The surface that the binder came to cover lay on an archease domain-containing protein from unclassified Chloroflexota. It took in part of a β-sheet, a neighbouring helical face and the loops around them, mixing aromatic and small nonpolar side chains with several charged ones.

The target, possibly one domain of the full protein, had this sequence: MWRKRERYWHRLKRFEEIPHTADWSFRAFGRDLRELFANAAFAMFALEGAVPSESEIARDVEVDGIDYESLLVNWLSELLYMQESNRETYHRFEIESLSPNALQAQVFGAPNGKIEKIIKAATYHNLKIEQTPEGWEAVVVVDV

The starting design was a 75-residue minibinder: MRLIAELTDEKNKVKIEIYEDDGDYEIVFLDEDGDEIGKFDNDDDDEDIDEFLEELKQYSEIPYNFAKAFLEYNR

In silico complex, binder last:
């Protein structure tokens, strides 16, 4: 009796939560804070499911903050603004400098031919950057 | 391989974990109890991955969108 895939999907449907406006979240990881910030940006754009075109465009990004948490939100928010303004999606992120108060990066992407805009904003809701034995992690809640 | 990102669809109780090391990747789909419901890596047949993702889309678009974008970026 082979129904492994059907059993998995049936099981997923048996545990429904009370319907509400969905907040989405992701957790990003890095060996250091630069990698954490790059992987957070990667995760956010991957959430939107955008398929980049064949061309690659580089953009310089500079943001300020008052601590790493505010800097992370400002980083992600600037990228969402750039996505909408330039009609682009980004998939590679190189952090050039990072302190609690400032970030400089180069990001790489392409004109967006298939994006369905899903994420409206990165939020401070339950935002936490934590050091772990393996490096760093952050949970980010996004407004969709 | 190192875990680089995870996503939780709390409405549909599905979680995605993405592991990556030097161009090798592994994507793991988990239920609310942490049990594996699907897993793929660089060596898996694209047709099998696509079939699973189409079935996943019927239940949750969040894990589907995440997995699809990662696979297309890393093909």
């Amino acid at each position: 009796m082979w129904r492994k895939r059907e059993r998995y999907w049936h099981r997923l449907k048996r545990f429904e939560e009370i319907p509400h406006t969905a907040d989405w979240s992701f957790r990003a990881f890095g060996r250091d804070l630069r990698e954490l910030f790059a992987n957070a940006a990667f995760a956010m754009f991957a959430l939107e499911g955008a398929v980049p075109s064949e061309s690659e465009i580089a953009r310089d990004v500079e943001v300020d903050g008052i601590d790493y948490e505010s800097l992370l939100v400002n980083w992600l928010s600037e990228l969402l603004y750039m996505q909408e303004s330039n009609r682009e999606t980004y998939h590679r992120f190189e952090i050039e400098s990072l302190s609690p108060n400032a970030l400089q990066a180069q990001v790489f992407g392409a004109p967006n031919g298939k994006i369905e805009k899903i994420i409206k904003a990165a939020t401070y809701h339950n935002l936490k950057i934590e050091q772990t034995p393996e490096g760093w992690e952050a949970v980010v809640v996004v407004d969709v | 391989m190192r875990l680089i990102a995870e996503l939780t669809d709390e409405k549909n109780k599905v979680k995605i974990e993405i592991y990556e090391d030097d161009g090798d990747y592994e994507i793991v789909f988990l239920d609310e109890d942490g049990d594996e419901i699907g897993k793929f890596d660089n060596d898996d047949d694209d047709e099998d991955i696509d079939e699973f993702l189409e079935e996943l889309k019927q239940y949750s678009e969040i894990p589907y969108n995440f997995a699809k974008a990662f696979l297309e970026y890393n093909r």

Every structure and outcome below reflects how a predictive model saw the interface, and none was measured in a laboratory. A script chose the mutations and applied them to the best design so far, called the parent sequence. The starting design could not be placed on the target with confidence, so its residues began with no assignable contacts.

## Mutant 1: A5R

A5R exchanged a methyl group on the binder's first strand for a long, positively charged side chain. The predicted verdict was a loss. The mutant had no reliable placement either, so contacts could not explain the result.

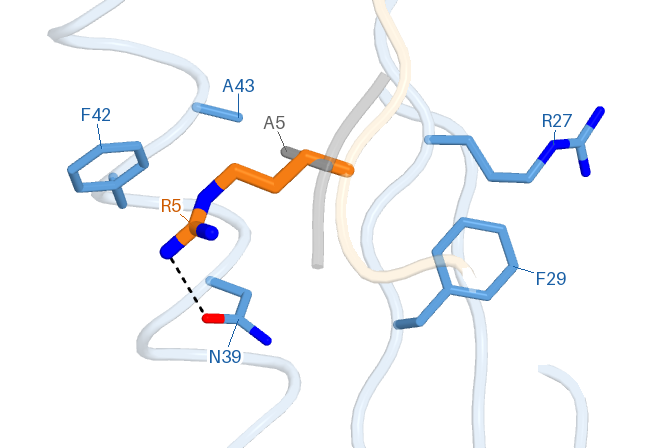
A5R is shown with the old side chain in gray, the new one in orange, and target residues R27, F29, N39, F42 and A43 in blue. Dashes in these pictures mark polar contacts in a single prediction; the text goes by what most predictions agree on, which may be fewer bonds.

## Mutant 2: E6W

E6W replaced the next residue, a glutamate, with bulky tryptophan. Predicted affinity stood below that of the parent sequence. With the binder's position still uncertain, the lost charge and the added bulk were both possible causes.

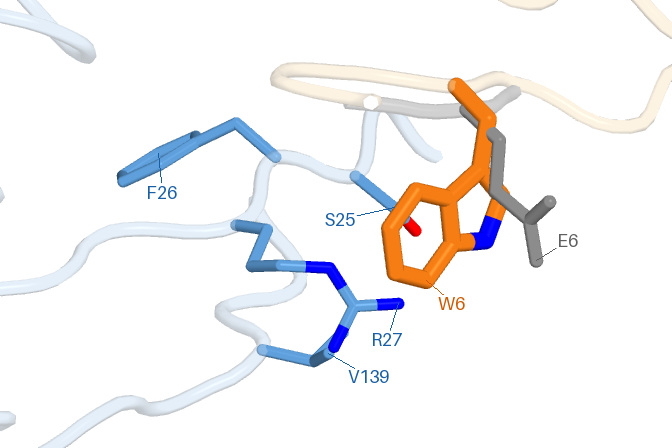
E6W is shown near target S25, F26, R27 and V139, with the old binder laid onto the new pose.

## Mutant 3: I4L/E36F

I4L moved the branch point of a first-strand side chain, and E36F made an acidic loop residue aromatic. This mutant was predicted to bind worse. No dependable interface emerged to show which mutation mattered.

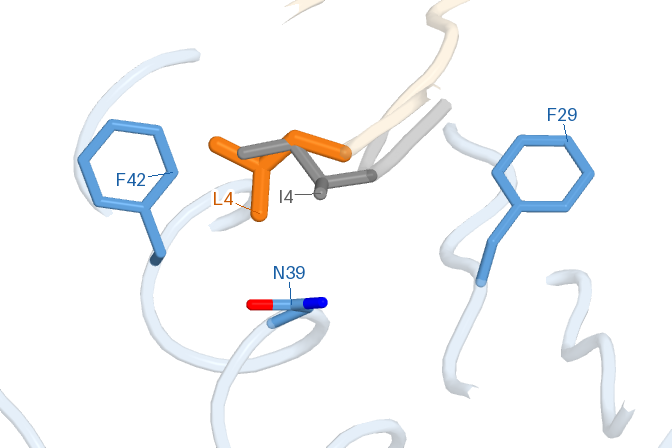
I4L is shown with target F29, N39 and F42.

## Mutant 4: L3F/Y73H

L3F put an aromatic ring on the first strand, while Y73H gave the second helix a smaller, more polar ring. The computed verdict was a loss. The binding geometry stayed unresolved, and so did the reason.

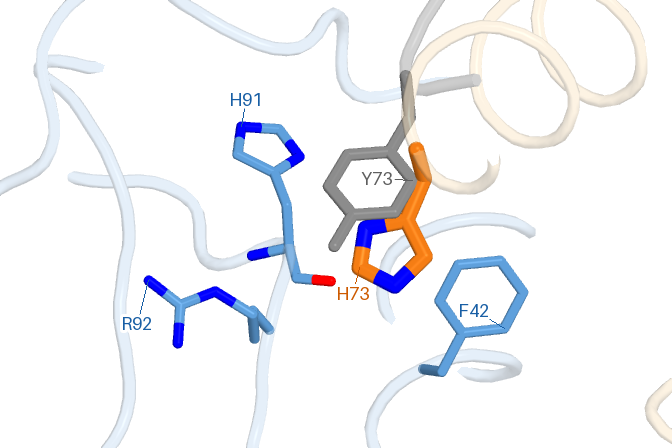
Y73H is shown with target F42, H91 and R92.

## Mutant 5: A5Q/D31M

A5Q placed a polar amide on the first strand, and D31M removed a negative charge from a loop. Modelled affinity fell below that of the parent sequence. There were no trustworthy contacts to inspect. Together with A5R, this hinted that position 5 disfavored long polar residues, although D31M could have been responsible.

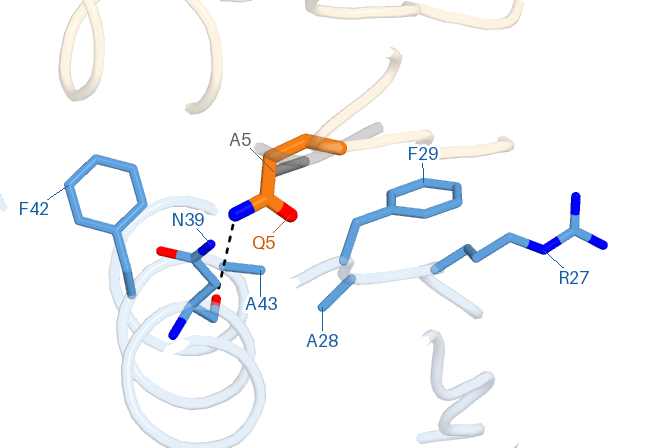
A5Q is shown with target R27, A28, F29, N39, F42 and A43.

## Mutant 6: E55L/F66L

E55L and F66L introduced a leucine into each helix, replacing an acid in the first and an aromatic residue in the second. The mutant was expected to bind about as well as the parent sequence. It found no definite placement and was not kept.

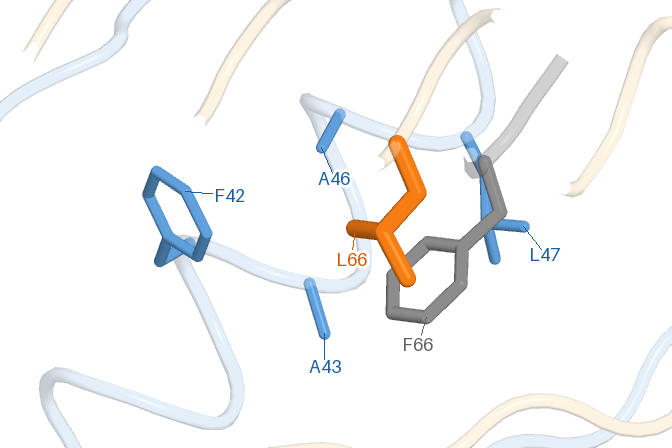
F66L is shown with target F42, A43, A46 and L47.

## Mutant 7: E51Q/E55Q

E51Q/E55Q removed two negative charges from the first helix while largely preserving side-chain shape. The predicted verdict was neutral. Docking remained uncertain, which suggested that these charges were not the main obstacle.

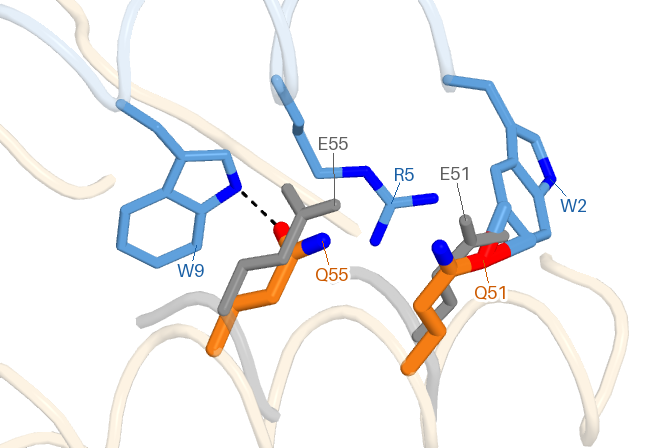
E51Q and E55Q are shown with target W2, R5 and W9.

## Mutant 8: E72F

E72F swapped a glutamate late in the second helix for phenylalanine. Computed affinity stood roughly level with that of the parent sequence. The extra nonpolar surface did not settle the binder onto a site, and the glutamate stayed.

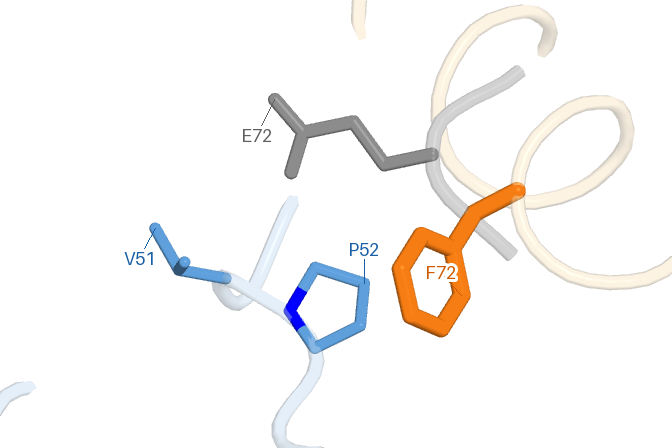
E72F is shown with target V51 and P52.

## Mutant 9: E6L/E55M

E6L/E55M made two glutamates hydrophobic, one on the first strand and one on the first helix. The mutant was modelled as binding worse, again without a reliable pose. Both mutants lacking E6 had lost ground, whereas earlier mutants at position 55 were neutral, so E6L was the likelier cause.

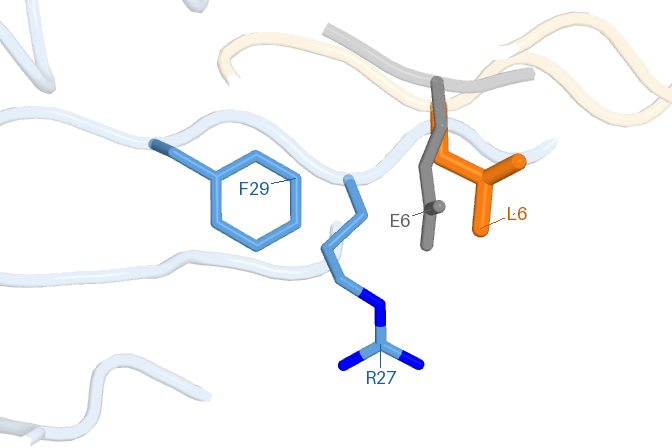
E6L is shown with target R27 and F29.

## Mutant 10: K15S

K15S shortened a second-strand lysine, which had no assignable partner, to serine. The predicted verdict was a gain, and this mutant became the parent sequence.

The binder could now be placed, with its first strand hydrogen-bonded along a target strand. Yet S15 made no consistent contact with the target. The benefit was presumably indirect, perhaps through the binder's charge or fold, and the contacts did not explain it.

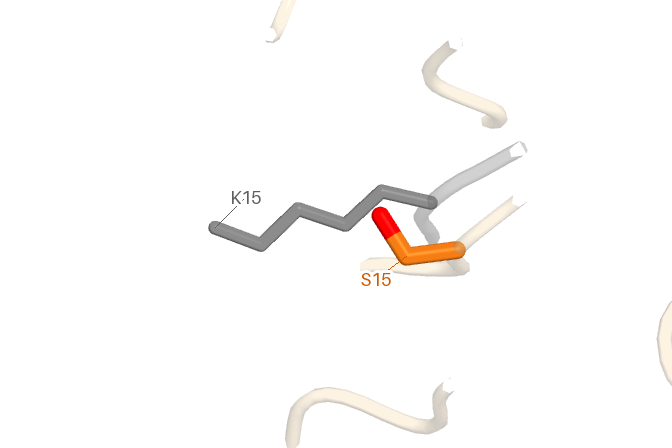
K15S is shown with no target residue close enough to draw.

## Mutant 11: L7V/A69I

L7V shortened a first-strand leucine that had rested against target A43, A46 and L47. A69I enlarged a second-helix alanine that had touched target G49. Expected affinity dropped below that of the parent sequence, and the placement became uncertain again. Valine may have lacked the reach to meet the target helix, or isoleucine may have crowded the loop.

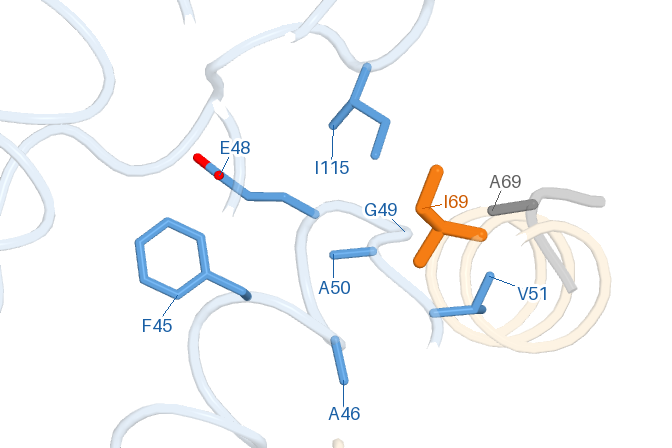
A69I is shown near target A46, E48, G49 and V51, with the mutant laid onto the earlier design's pose.

## Mutant 12: F40P/D44G

F40P put proline in the binder's fourth strand, and D44G put glycine in a loop. Neither original residue had a steady partner on the target. Predicted binding was essentially unchanged, and the parent sequence was retained. The pose shifted, but neither new residue engaged the target consistently, which may be why such different backbone preferences were tolerated.

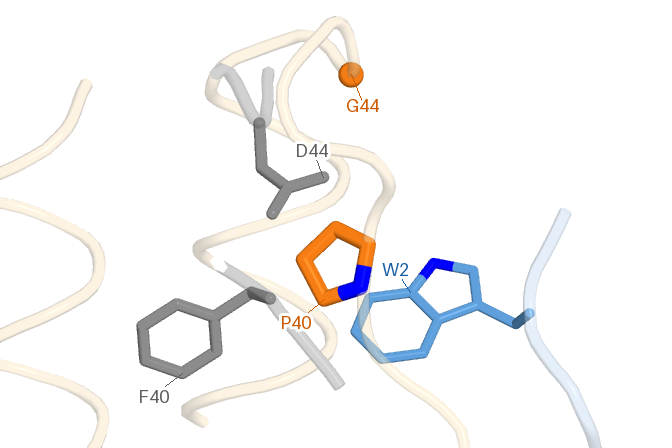
F40P and D44G are shown with target W2, with the old binder laid onto the new pose.

## Mutant 13: I4V/E61I

I4V trimmed an isoleucine that had shared a backbone hydrogen bond with target F29 and leaned on N39 and F42. E61I replaced a second-helix glutamate with no lasting target contact. The computed verdict was a large loss, and the binder no longer had a clear position. Valine can make the same backbone bond, so reduced side-chain packing was a plausible cause, though E61I could not be excluded.

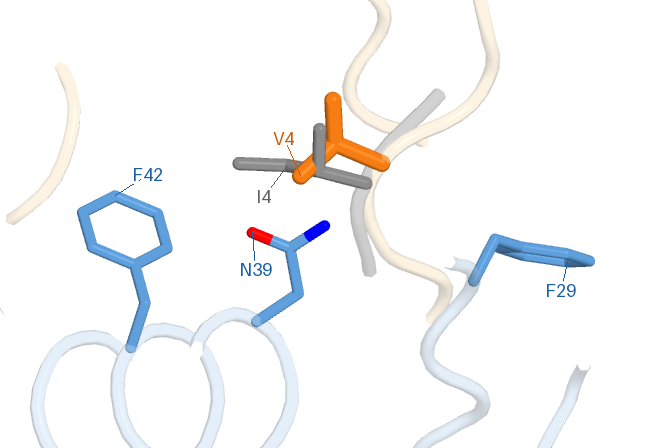
I4V is shown with target F29, N39 and F42.

## Mutant 14: G38S/Y59K

G38S added a side chain at a fourth-strand position with no regular target partner. Y59K replaced a first-helix tyrosine that had lain against target L12. Predicted affinity stood below that of the parent sequence, and confidence in the pose was lost. Lysine may have been a poorer neighbour for leucine, or serine may have strained a backbone suited to glycine.

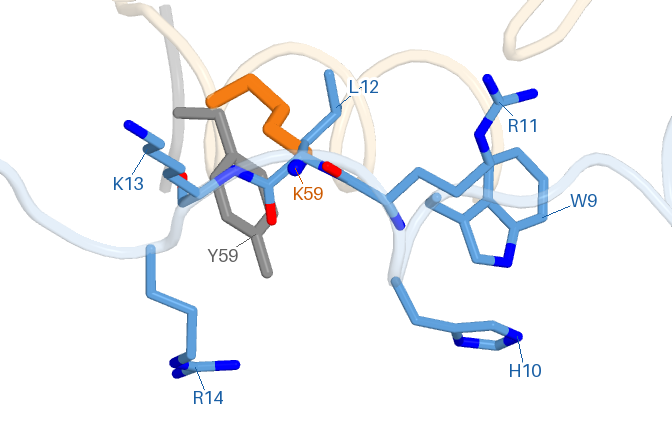
Y59K is shown near target residues W9 through R14, with the mutant laid onto the earlier design's pose.

## Mutant 15: A5L/T8V

A5L/T8V altered two first-strand residues. A5 had touched only target A43, and T8 had formed a backbone hydrogen bond with target S25. The mutant was predicted to bind far better and became the parent sequence.

In a shifted pose, L5 reached target A28, N39, F42 and A43, bridging strand and helix, while V8 had no steady contact. Binder D9 met target W24, and binder K13 gained a backbone hydrogen bond to target Y8 and packing against L12. Binder L7 lost touch with target L47.

Leucine probably filled a largely nonpolar space that alanine left open. That reading also fitted the losses with polar arginine and glutamine, although those were tried in the starting design and A5L was never tested alone.

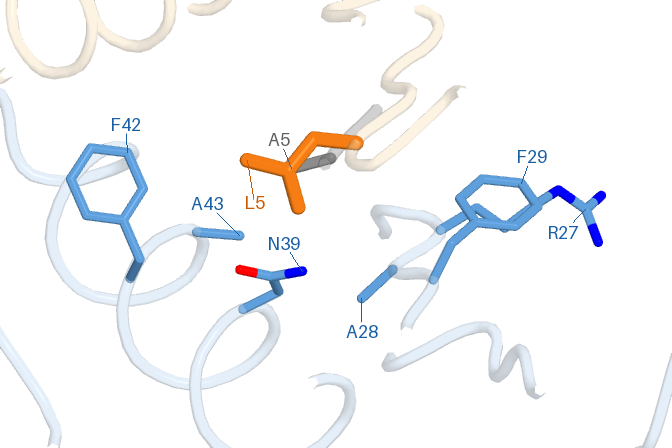
A5L is shown with target R27, A28, F29, N39, F42 and A43.

## Mutant 16: F66L/F70Y

F66L/F70Y changed two phenylalanines one turn apart on the second helix. F66 had spanned target F26, A43, A46 and L47, and F70 had rested on target F42. The predicted verdict was a large gain, and both mutations joined the parent sequence.

L66 touched only A43, while Y70 stayed on F42. Binder L7 and N65 both gained packing against target L47. In exchange, binder L5 left target F42, binder D9 left W24, and binder E32 lost a backbone hydrogen bond to target Y8.

The smaller leucine may have let its neighbours settle around L47. However, F66L had brought no gain alongside E55L in the unplaced starting design, so the benefit may have required an established interface or come from F70Y.

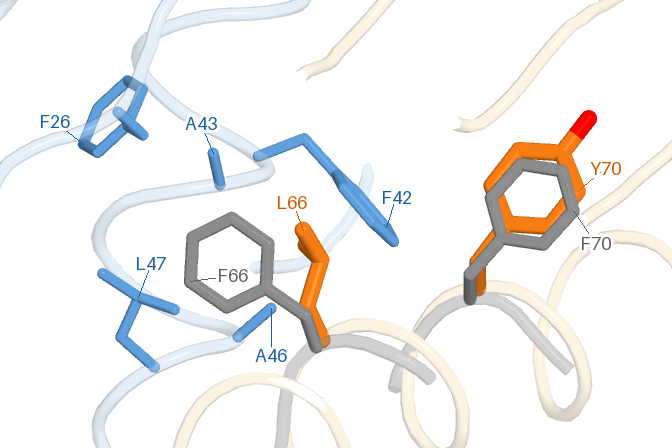
F66L and F70Y are shown with target F26, F42, A43, A46 and L47.

## Mutant 17: R2D/L66V

R2D reversed the charge of a first-strand arginine that had lain against target R31 despite their like charges. L66V shortened the leucine touching target A43. Modelled affinity fell far below that of the parent sequence.

D2 only grazed R31, with no salt bridge, and V66 met A46 and L47 instead of A43. Binder L5 gained target F26 but lost A28 and N39, and binder N65 lost its hydrogen bond to the L47 backbone. Aspartate may have been too short to replace arginine's packing, or β-branched valine, which suits helices less well, may have unsettled its neighbours.

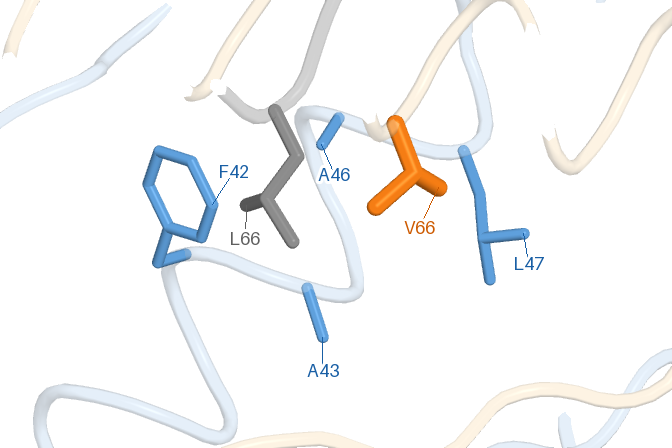
L66V is shown with target F42, A43, A46 and L47.

## Mutant 18: L3W/I4F

L3W/I4F put two large aromatic residues on the first strand, where L3 had packed against target F29 and I4 had hydrogen-bonded to its backbone. The mutant was predicted to bind far worse and could not be placed reliably. The rings may have prevented the close approach needed for strand pairing. The earlier L3F mutant agreed with this, though it too carried a second mutation.

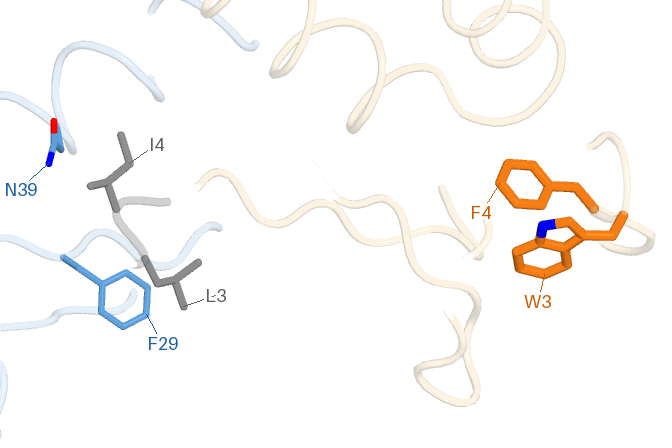
L3W and I4F are shown near target F29 and N39, with the mutant laid onto the earlier design's pose.

## What the target favored

The best design was mutant 16, carrying A5L/T8V/K15S/F66L/F70Y. It had a confidently modelled interface and was predicted to bind far better than the starting design.

Its sequence was: MRLILELVDEKNKVSIEIYEDDGDYEIVFLDEDGDEIGKFDNDDDDEDIDEFLEELKQYSEIPYNLAKAYLEYNR

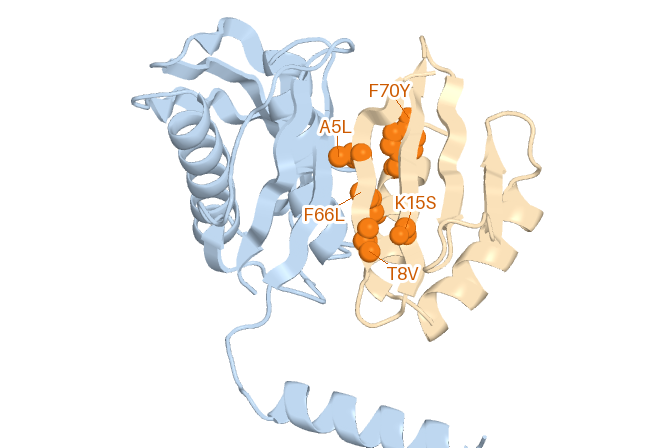
The final complex is shown with the target in pale blue, the binder in pale orange, and side chains that differ from the start as orange spheres.

The predictions favored a binder strand paired with the target's sheet, with backbone hydrogen bonds from I4 to target F29 and from E6 to target R27. Glutamate suited position 6, where it also formed a salt bridge with R27. Medium-sized aliphatic residues suited the positions around it: isoleucine at 4, L3 against target F29, L5 among A28, N39 and A43, and L7 against F26 and L47.

The binder's second helix covered the adjacent target helix and loop. The favored combination put L66 on target A43 and aromatic Y70 on F42, with small A69 against A46 and the N65 amide bonded to the L47 backbone. Further out, binder I62 met target W24, E72 and Y73 met P52, and Y73 also touched H91. Away from the interface, serine was preferred to lysine at binder position 15.

The predictions disfavored mutants with aromatics at positions 3 and 4, long polar residues at 5, loss of the acid at 6, valine at 4, 7 or 66, or extra bulk at 69. Most of that evidence came from paired mutations, so the individual assignments remained tentative. Like charges persisted between binder R2 and target R31 and between binder E61 and target E116, but the mutants that altered those binder residues, each with a second mutation, fared far worse. Overall, the predictions favored intact strand pairing supported by well-fitted nonpolar side chains.